Designing an antibody Fv against human CHERP

The binder covers a mostly helical surface of human calcium homeostasis endoplasmic reticulum protein (CHERP), where lysines and arginines lie among polar and hydrophobic side chains.

Target sequence: ETQLDMNEFDNLLQPIIDTCTKDAISAGKNWMFSNAKSPPHCELMAGHLRNRITADGAHFELRLHLIYLINDVLHHCQRKQARELLAALQKVVVPIYCTSFLAVEEDKQQKIARLLQLWEKNGYFDDSIIQQLQSPALGLG

Starting antibody Fv: VH: EVQLVQSGAEVKKPGESLRISCKGSGYTFTTYYIHWVRQAPGQGLEWMGAIIPSGGTTGYNQKFKGRVTISADKSISTAYLQWSSLKASDTAMYYCARDYWEGVENYFDYWGQGTLVTVSS VL: AIQLTQSPSSLSASVGDRVTITCSATEDVNYLYWYLQKPGQSPQLLIYDESNRATGVPDRFSGSGSGTDFTLKISRVEAEDVGVYYCQQWNAYPLTFGQGTKVEIK

Predicted complex (target, then binder):
């Protein structure tokens, strides 16, 4: 049976949202890897991040800081060959990025666009996903 | 202003213990990793390990694991590198460096002036 | 550990010369940095994330590359550029540096 302690997850996400230190990011990432036991587990964690980030009324800092967590997780997925967690994140990255990008003005959009540059460079996503991320990033200014 | 000030040069004999220090000022010491990097005479730079003072979590280069101890004293904003038994091969310049991190950016933004450790009989 | 190999190991240049230093990694690297250690000084950051100049670094310094192969260029070298240049990766621990490229200005 697929079970995750989402209260524990949220307790680790809150310091990331509030202060976004390197240590807080690492703790959240380590928890996600410890719980990446099956595709359904990975999908629950990725879905939870999507829900938090795309929620109506989510503040920019919450969105940005949780996307920084996702970025760190993507990097480590590639190095650890954690294919199931990577695949789960690939399924949610478009709504996460596009919602966050479209919700803010140019100065904050540049911070989010920096992530797309890194994701292209690092090869985390196929061309189809990258094109979707690029279209919303270019479509509404 | 951010500063990392290291302890002075040391001349030691093999088998002796030694602790050198790196004092940080002008920032919130406990929230940044401090790294130790060594440079043997005429040689390049070599990463030894790091500590985050707030929780005391350390990471070591395998080459130095068991040879050195990295620690910190939060109350005086100081990180330490310590040997229990020095070898002649420990002769080197030792730098501390602050780990700047802002989401996706990561680099050594401030370095100490270095501590020369000479170990000879 | 990810090994970084720099080329050349040393070089001698005249003021105004173009200098090219390469750094080759044993596996793909997404986070690569360049440092300069001037004689008698601590290292200082020149380039972060392969191509971005650190604050205060003159525009004659540029970095490029991806994957396993990276380049640092000095378009017109000056007397103050003397020292040892190191590439460094932050992809994985242990963090590693290249062996260094000594640049002398004649």
């Amino acid at each position: 049976e697929t079970q995750l302690d989402m209260n524990e997850f949220d307790n680790l996400l809150q310091p990331i949202i509030d202060t976004c230190t390197k240590d807080a990011i690492s703790a959240g990432k380590n928890w996600m890897f410890s719980n990446a036991k099956s595709p359904p587990h990975c999908e629950l964690m990725a879905g939870h991040l999507r829900n938090r980030i795309t929620a109506d009324g989510a503040h920019f800092e919450l969105r940005l800081h949780l996307i920084y967590l996702i970025n760190d997780v993507l990097h480590h997925c590639q190095r650890k060959q954690a294919r199931e967690l990577l695949a789960a994140l690939q399924k949610v990255v478009v709504p996460i990025y596009c919602t966050s990008f479209l919700a803010v003005e140019e100065d904050k959009q540049q911070k989010i666009a920096r992530l797309l540059q890194l994701w292209e460079k690092n090869g985390y996503f196929d061309d189809s996903i990258i094109q979707q991320l690029q279209s919303p990033a270019l479509g509404l200014g | 202003e951010v500063q990392l000030v290291q302890s002075g040069a040391e001349v030691k004999k093999p088998g002796e213990s030694l602790r050198i220090s790196c004092k940080g000022s002008g920032y919130t010491f406990t929230t940044y990793y401090i790294h130790w990097v060594r440079q043997a005479p005429g040689q390049g730079l070599e990463w030894m390990g790091a500590i985050i003072p707030s929780g005391g979590t350390t990471g070591y280069n395998q080459k130095f694991k068991g040879r050195v101890t990295i620690s910190a004293d939060k109350s005086i904003s100081t990180a330490y590198l310590q040997w229990s038994s020095l070898k002649a091969s420990d002769t080197a310049m030792y730098y501390c460096a602050r780990d700047y991190w802002e989401g996706v950016e990561n680099y050594f933004d401030y370095w100490g002036q270095g501590t020369l450790v000479t170990v000879s009989s | 550990a990810i090994q970084l190999t720099q080329s050349p190991s040393s070089l001698s240049a005249s003021v105004g010369d173009r200098v090219t230093i390469t750094c080759s990694a044993t596996e793909d690297v997404n986070y690569l940095y360049w440092y300069l250690q001037k004689p008698g000084q601590s290292p200082q950051l020149l380039i972060y994330d392969e191509s971005n100049r650190a604050t205060g670094v003159p525009d004659r310094f540029s970095g490029s590359g991806s994957g396993t192969d990276f380049t640092l260029k000095i378009s017109r070298v000056e007397a103050e550029d003397v020292g040892v240049y190191y590439c460094q990766q932050w992809n994985a621990y242990p963090l590693t540096f290249g062996q260094g490229t000594k640049v002398e200005i004649k």

Binder residues carry H: for the heavy chain or L: for the light chain, and residues without a prefix belong to the target. Numbering runs sequentially along each chain. All structures and outcomes here come from comparing computed models, and none was measured. Each round makes a swap in the working design, the best variant so far.

1. Does L:p.Asn91Arg favour or disfavour modelled binding? Prediction: It disfavours it heavily. In CDR-L3, L:Asn91 makes a backbone hydrogen bond with His75. With arginine, the binder cannot be placed reliably, so its new contacts are unknown. A long, positive side chain may be unwelcome so close to Arg79. Asparagine stays.

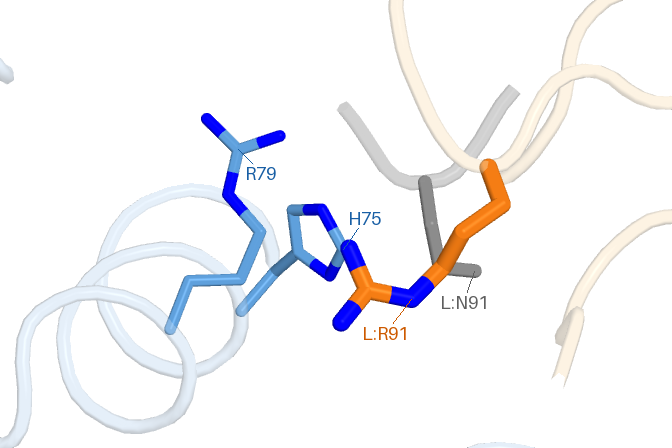
L:p.Asn91Arg beside His75 and Arg79, with the old side chain in gray, the new one in orange and target residues in blue. Only one of the repeated predictions is pictured each time, with dashes for its possible hydrogen bonds; some don't hold up in repeat predictions, and the text doesn't count them.

2. Does H:p.Gly103Met bring about stronger predicted binding than the working design's? Prediction: No, binding weakens greatly. H:Gly103, in CDR-H3, only grazes Tyr68, and the methionine variant yields no trustworthy arrangement of the complex. The loop may need glycine's small size or backbone freedom. The swap is dropped.

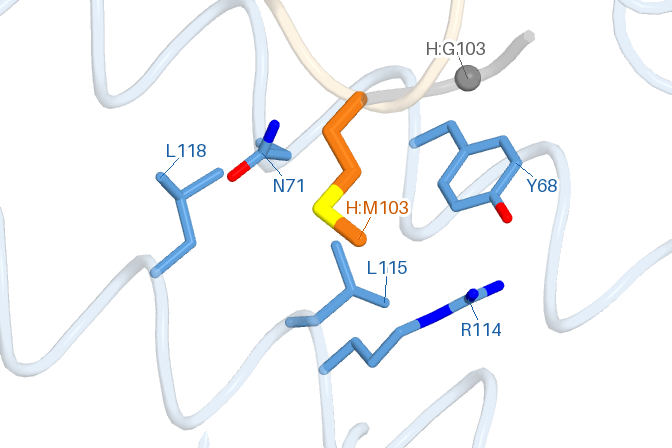
H:p.Gly103Met with Tyr68, Asn71, Arg114, Leu115 and Leu118.

3. Would L:p.Asn91Asp be expected to leave the Fv binding any differently? Prediction: Yes, much more strongly. Aspartate keeps the backbone hydrogen bond with His75, rests against His75 and Arg79, and forms a salt bridge with Arg79. L:Asp28 also gains a backbone hydrogen bond with that arginine. Aspartate is about the size of asparagine, so charge is the likely benefit, which also fits arginine's poor showing here. The swap joins the working design.

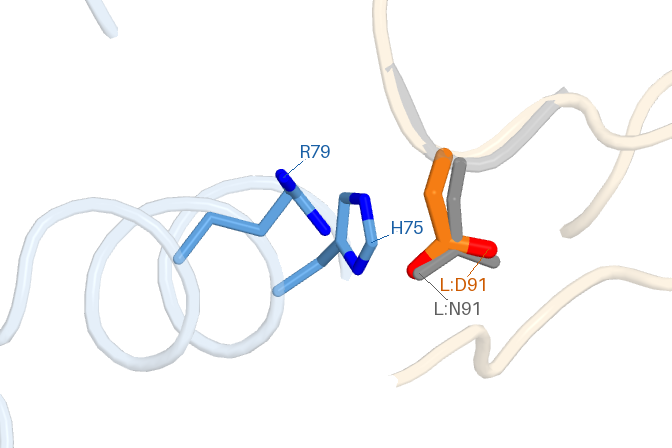
L:p.Asn91Asp with His75 and Arg79.

4. Does L:p.Asn52Glu favour or disfavour computed binding? Prediction: It strongly disfavours it. L:Asn52, in CDR-L2, lies at the fringe of Arg114. An acid might seem a natural partner, but the variant has no dependable binding position, leaving no contacts to explain the loss. Asparagine is retained.

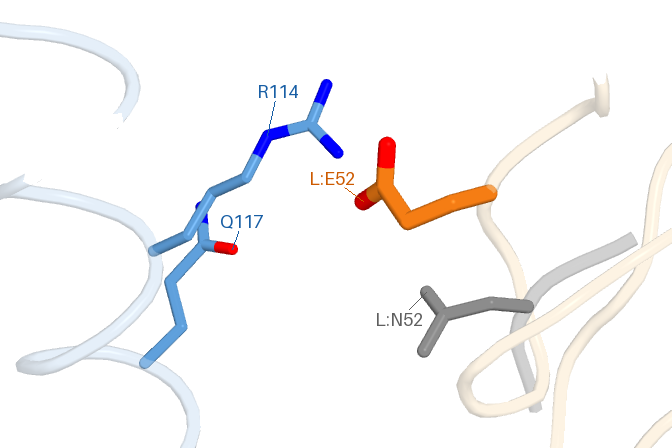
L:p.Asn52Glu with Arg114 and Gln117.

5. Does L:p.Glu50Asp bring about stronger modelled binding? Prediction: No, it roughly matches the working design. L:Glu50, also in CDR-L2, lies against Lys121 and forms a salt bridge with it. The shorter aspartate gives up the packing but keeps the bridge, suggesting that the charge pair matters more than side-chain length here. Glutamate stays.

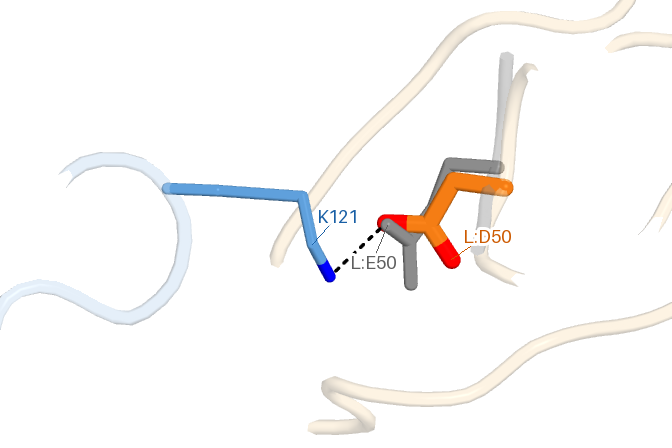
L:p.Glu50Asp with Lys121.

6. Would L:p.Asp28Glu make any difference to predicted binding? Prediction: No, essentially none. Either acid at this CDR-L1 position makes a backbone hydrogen bond with Arg79. Elsewhere, L:Asn30 gains a hydrogen bond to His75, while the H:Glu105 salt bridge with Arg114 disappears, as do hydrogen bonds from H:Asn106 to Lys22 and from L:Tyr31 to Asn122. The contacts do not show why these losses cost so little. The working design is unchanged.

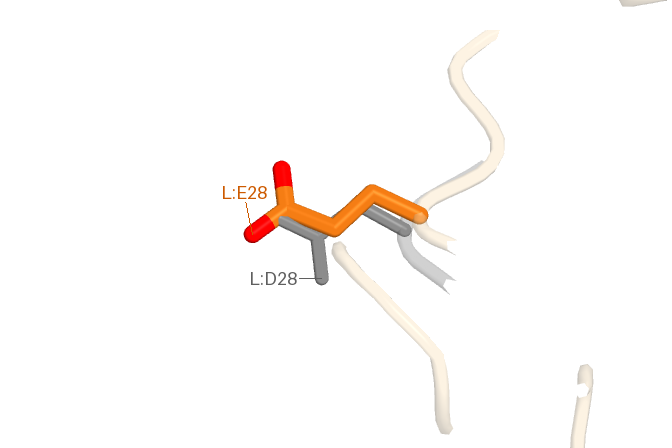
L:p.Asp28Glu, with no target residue near enough to draw.

7. Does L:p.Asn30Asp favour or disfavour modelled binding? Prediction: It disfavours it by a wide margin. In CDR-L1, L:Asn30 hydrogen-bonds to Gln78, makes a backbone hydrogen bond with Lys121 and sits against Asn122. The aspartate complex is too uncertain to read. Asparagine's amide can donate hydrogen bonds, whereas a carboxylate only accepts them, so this site may need a donor or a neutral group. The swap is set aside.

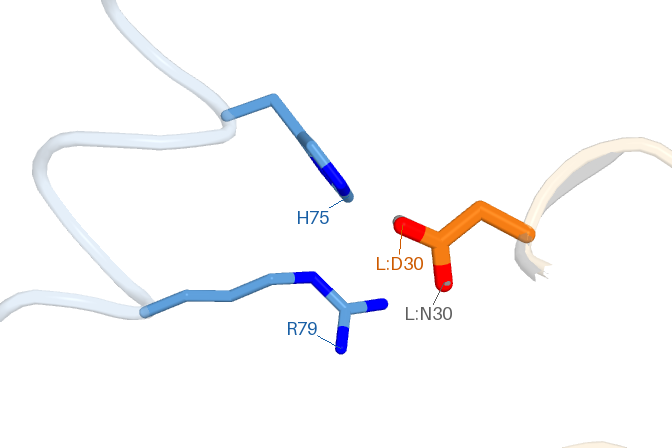
L:p.Asn30Asp with His75 and Arg79, the old binder overlaid on the new pose.

8. Does L:p.Asp28Gln bring about stronger computed binding than the working design's? Prediction: Yes, stronger binding results. The backbone hydrogen bond with Arg79 gives way to glancing contact with Gln78, Arg79 and Asn122, which does not account for the gain. Since the similarly sized glutamate made no difference, removing the negative charge may be what helps. Glutamine is carried forward.

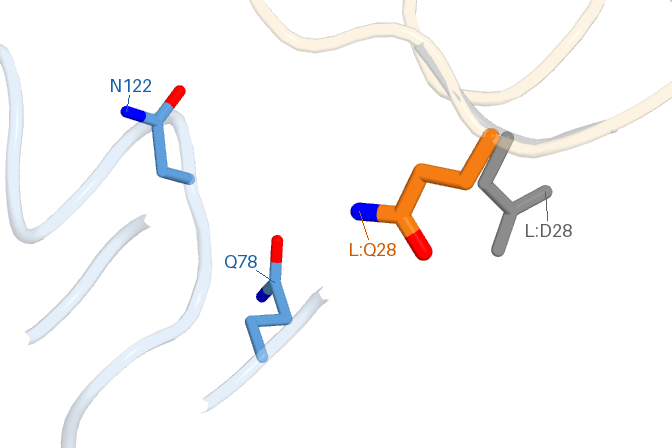
L:p.Asp28Gln with Gln78 and Asn122.

9. Would H:p.Gly103Met, made in the updated working design, alter predicted binding? Prediction: Yes, it binds far more weakly. This time the contacts can be read: where glycine just brushes Tyr68, methionine presses against Cys20 and Tyr68. H:Asp99 gains packing with Lys22, and L:Asn30 packs and hydrogen-bonds with His75, but H:Tyr33 loses its hydrogen bond to Asp23. The added bulk may shift the loop at a cost that the extra contact cannot repay. Glycine remains.

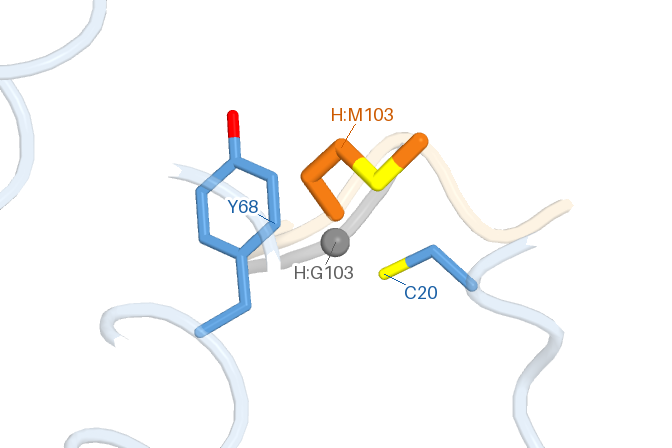
H:p.Gly103Met with Cys20 and Tyr68.

10. Does H:p.Ile52Asn favour or disfavour modelled binding? Prediction: It favours it. H:Ile52, in CDR-H2, scarcely meets Asp23, whereas asparagine forms a hydrogen bond with it. The gain plausibly comes from offering a polar partner to an acidic residue that had faced a hydrocarbon side chain. The working design takes up the swap.

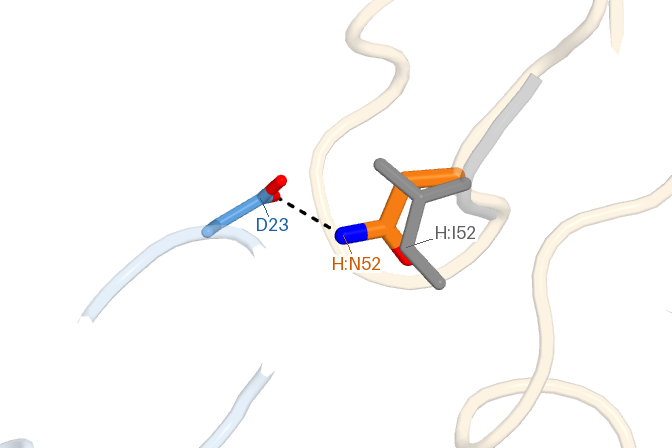
H:p.Ile52Asn with Asp23.

11. Does L:p.Asp91Tyr bring about stronger predicted binding? Prediction: No, binding weakens. Tyrosine preserves the backbone hydrogen bond with His75 and the packing against His75 and Arg79. It adds a hydrogen bond to Gln78, and H:Val104 gains contact with Asn71. Although the working design no longer shows a salt bridge from L:Asp91 to Arg79, a small acid probably still benefits from the nearby positive charge, as a neutral ring cannot in the same way. Aspartate stays.

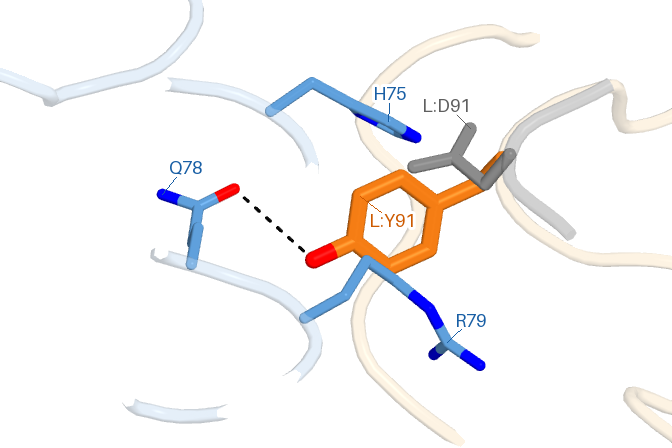
L:p.Asp91Tyr with His75, Gln78 and Arg79.

12. Would H:p.Asn106Trp be expected to leave the Fv binding any differently? Prediction: Yes, more weakly. H:Asn106, in CDR-H3, hydrogen-bonds to Lys22, while tryptophan finds no lasting partner on the target. Elsewhere, H:Asn52 settles against Asp23, and Arg79 gains a backbone hydrogen bond with L:Gln28 and a salt bridge with L:Asp91. These apparently fail to offset trading a polar link to Lys22 for a bulky ring. The swap is dropped.

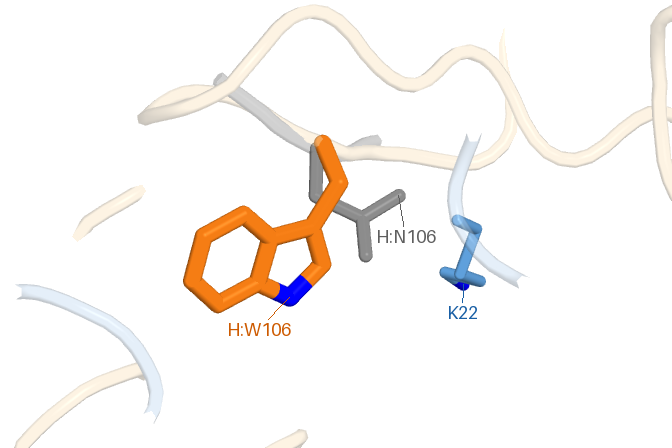
H:p.Asn106Trp with Lys22.

13. Does H:p.Asn106Asp favour or disfavour computed binding? Prediction: It disfavours it. The hydrogen bond to Lys22 becomes a salt bridge, but other contacts shift. H:Val104 leaves Leu115 and Leu118 for Arg114, and L:Tyr31 loses its hydrogen bond to Asn122. Meanwhile H:Glu102 gains a salt bridge with Arg114, and L:Gln28 a hydrogen bond to Gln78. The short acid may pair with Lys22 only by drawing the loop off its hydrophobic footing. Asparagine is kept.

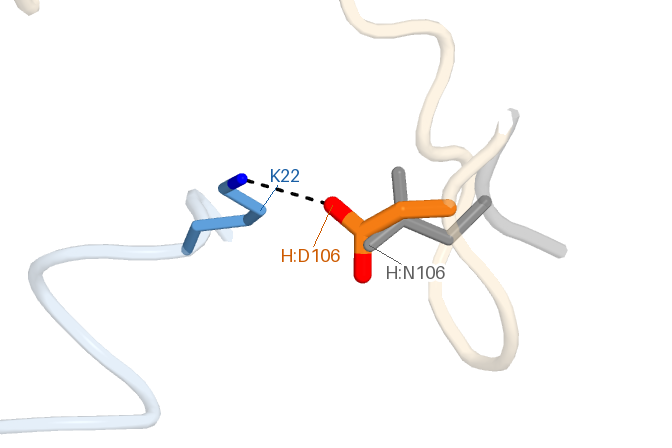
H:p.Asn106Asp with Lys22.

14. Does H:p.Asn106Glu bring about stronger modelled binding than the working design's? Prediction: Yes, though only slightly. Glutamate also replaces the hydrogen bond to Lys22 with a salt bridge, and the other contacts hold. Its extra methylene group may let it reach the lysine without the rearrangement seen with aspartate. The swap is carried forward.

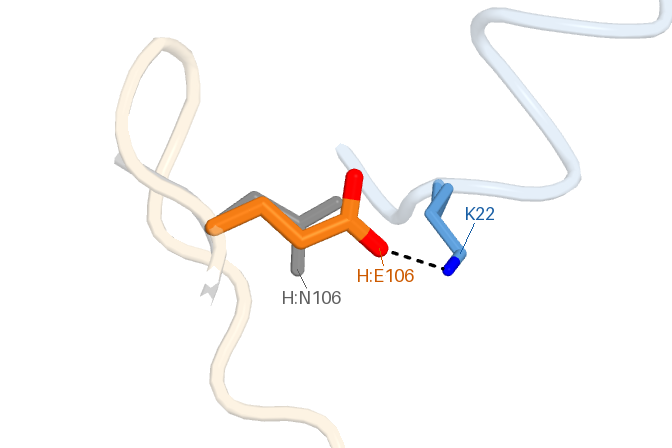
H:p.Asn106Glu with Lys22.

The best design overall is H:p.Ile52Asn + H:p.Asn106Glu + L:p.Asp28Gln + L:p.Asn91Asp. It is predicted to bind far better than the start, and its interface is modelled with confidence.

Final sequence: VH: EVQLVQSGAEVKKPGESLRISCKGSGYTFTTYYIHWVRQAPGQGLEWMGAINPSGGTTGYNQKFKGRVTISADKSISTAYLQWSSLKASDTAMYYCARDYWEGVEEYFDYWGQGTLVTVSS VL: AIQLTQSPSSLSASVGDRVTITCSATEQVNYLYWYLQKPGQSPQLLIYDESNRATGVPDRFSGSGSGTDFTLKISRVEAEDVGVYYCQQWDAYPLTFGQGTKVEIK

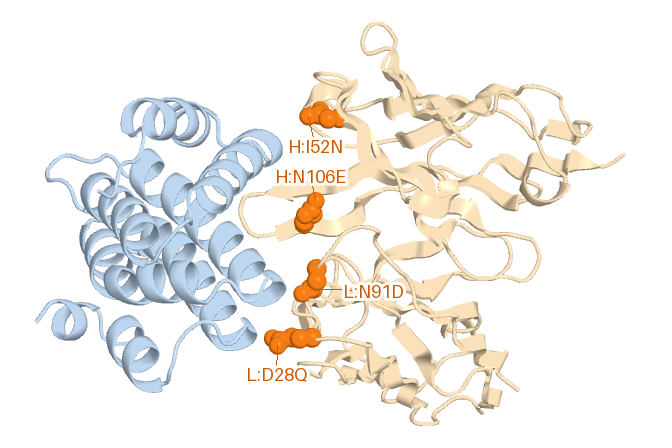
The whole final complex, with the target in pale blue, the binder in pale orange and side chains that differ from the start as orange spheres.

The predictions favour a binder that combines hydrophobic contacts with well-placed acids. H:Trp101 covers Cys20, Thr21, Lys22 and Ile25, while H:Val104 lies against Tyr68, Leu115 and Leu118. H:Tyr33 meets Lys22 and Asp23, L:Tyr31 meets His75 and Asn122, and L:Ala92 rests on Arg79. Salt bridges join H:Asp99 to Lys22, H:Glu105 and L:Asp49 to Arg114, and L:Glu27 to Arg79. None of these positions is varied, so their importance is inferred from contacts alone.

Among the varied positions, the predictions favour a small acid at L:91 near Arg79, either acid at L:50 facing Lys121 and, narrowly, glutamate at H:106 facing Lys22. They prefer neutral amides at H:52, L:28, L:30 and L:52, and glycine at H:103. They count against methionine at H:103, arginine or tyrosine at L:91, tryptophan or aspartate at H:106, aspartate at L:30 and glutamate at L:52. Even on this positively charged surface, an added acid is expected to help only where its position and reach suit the surrounding contacts.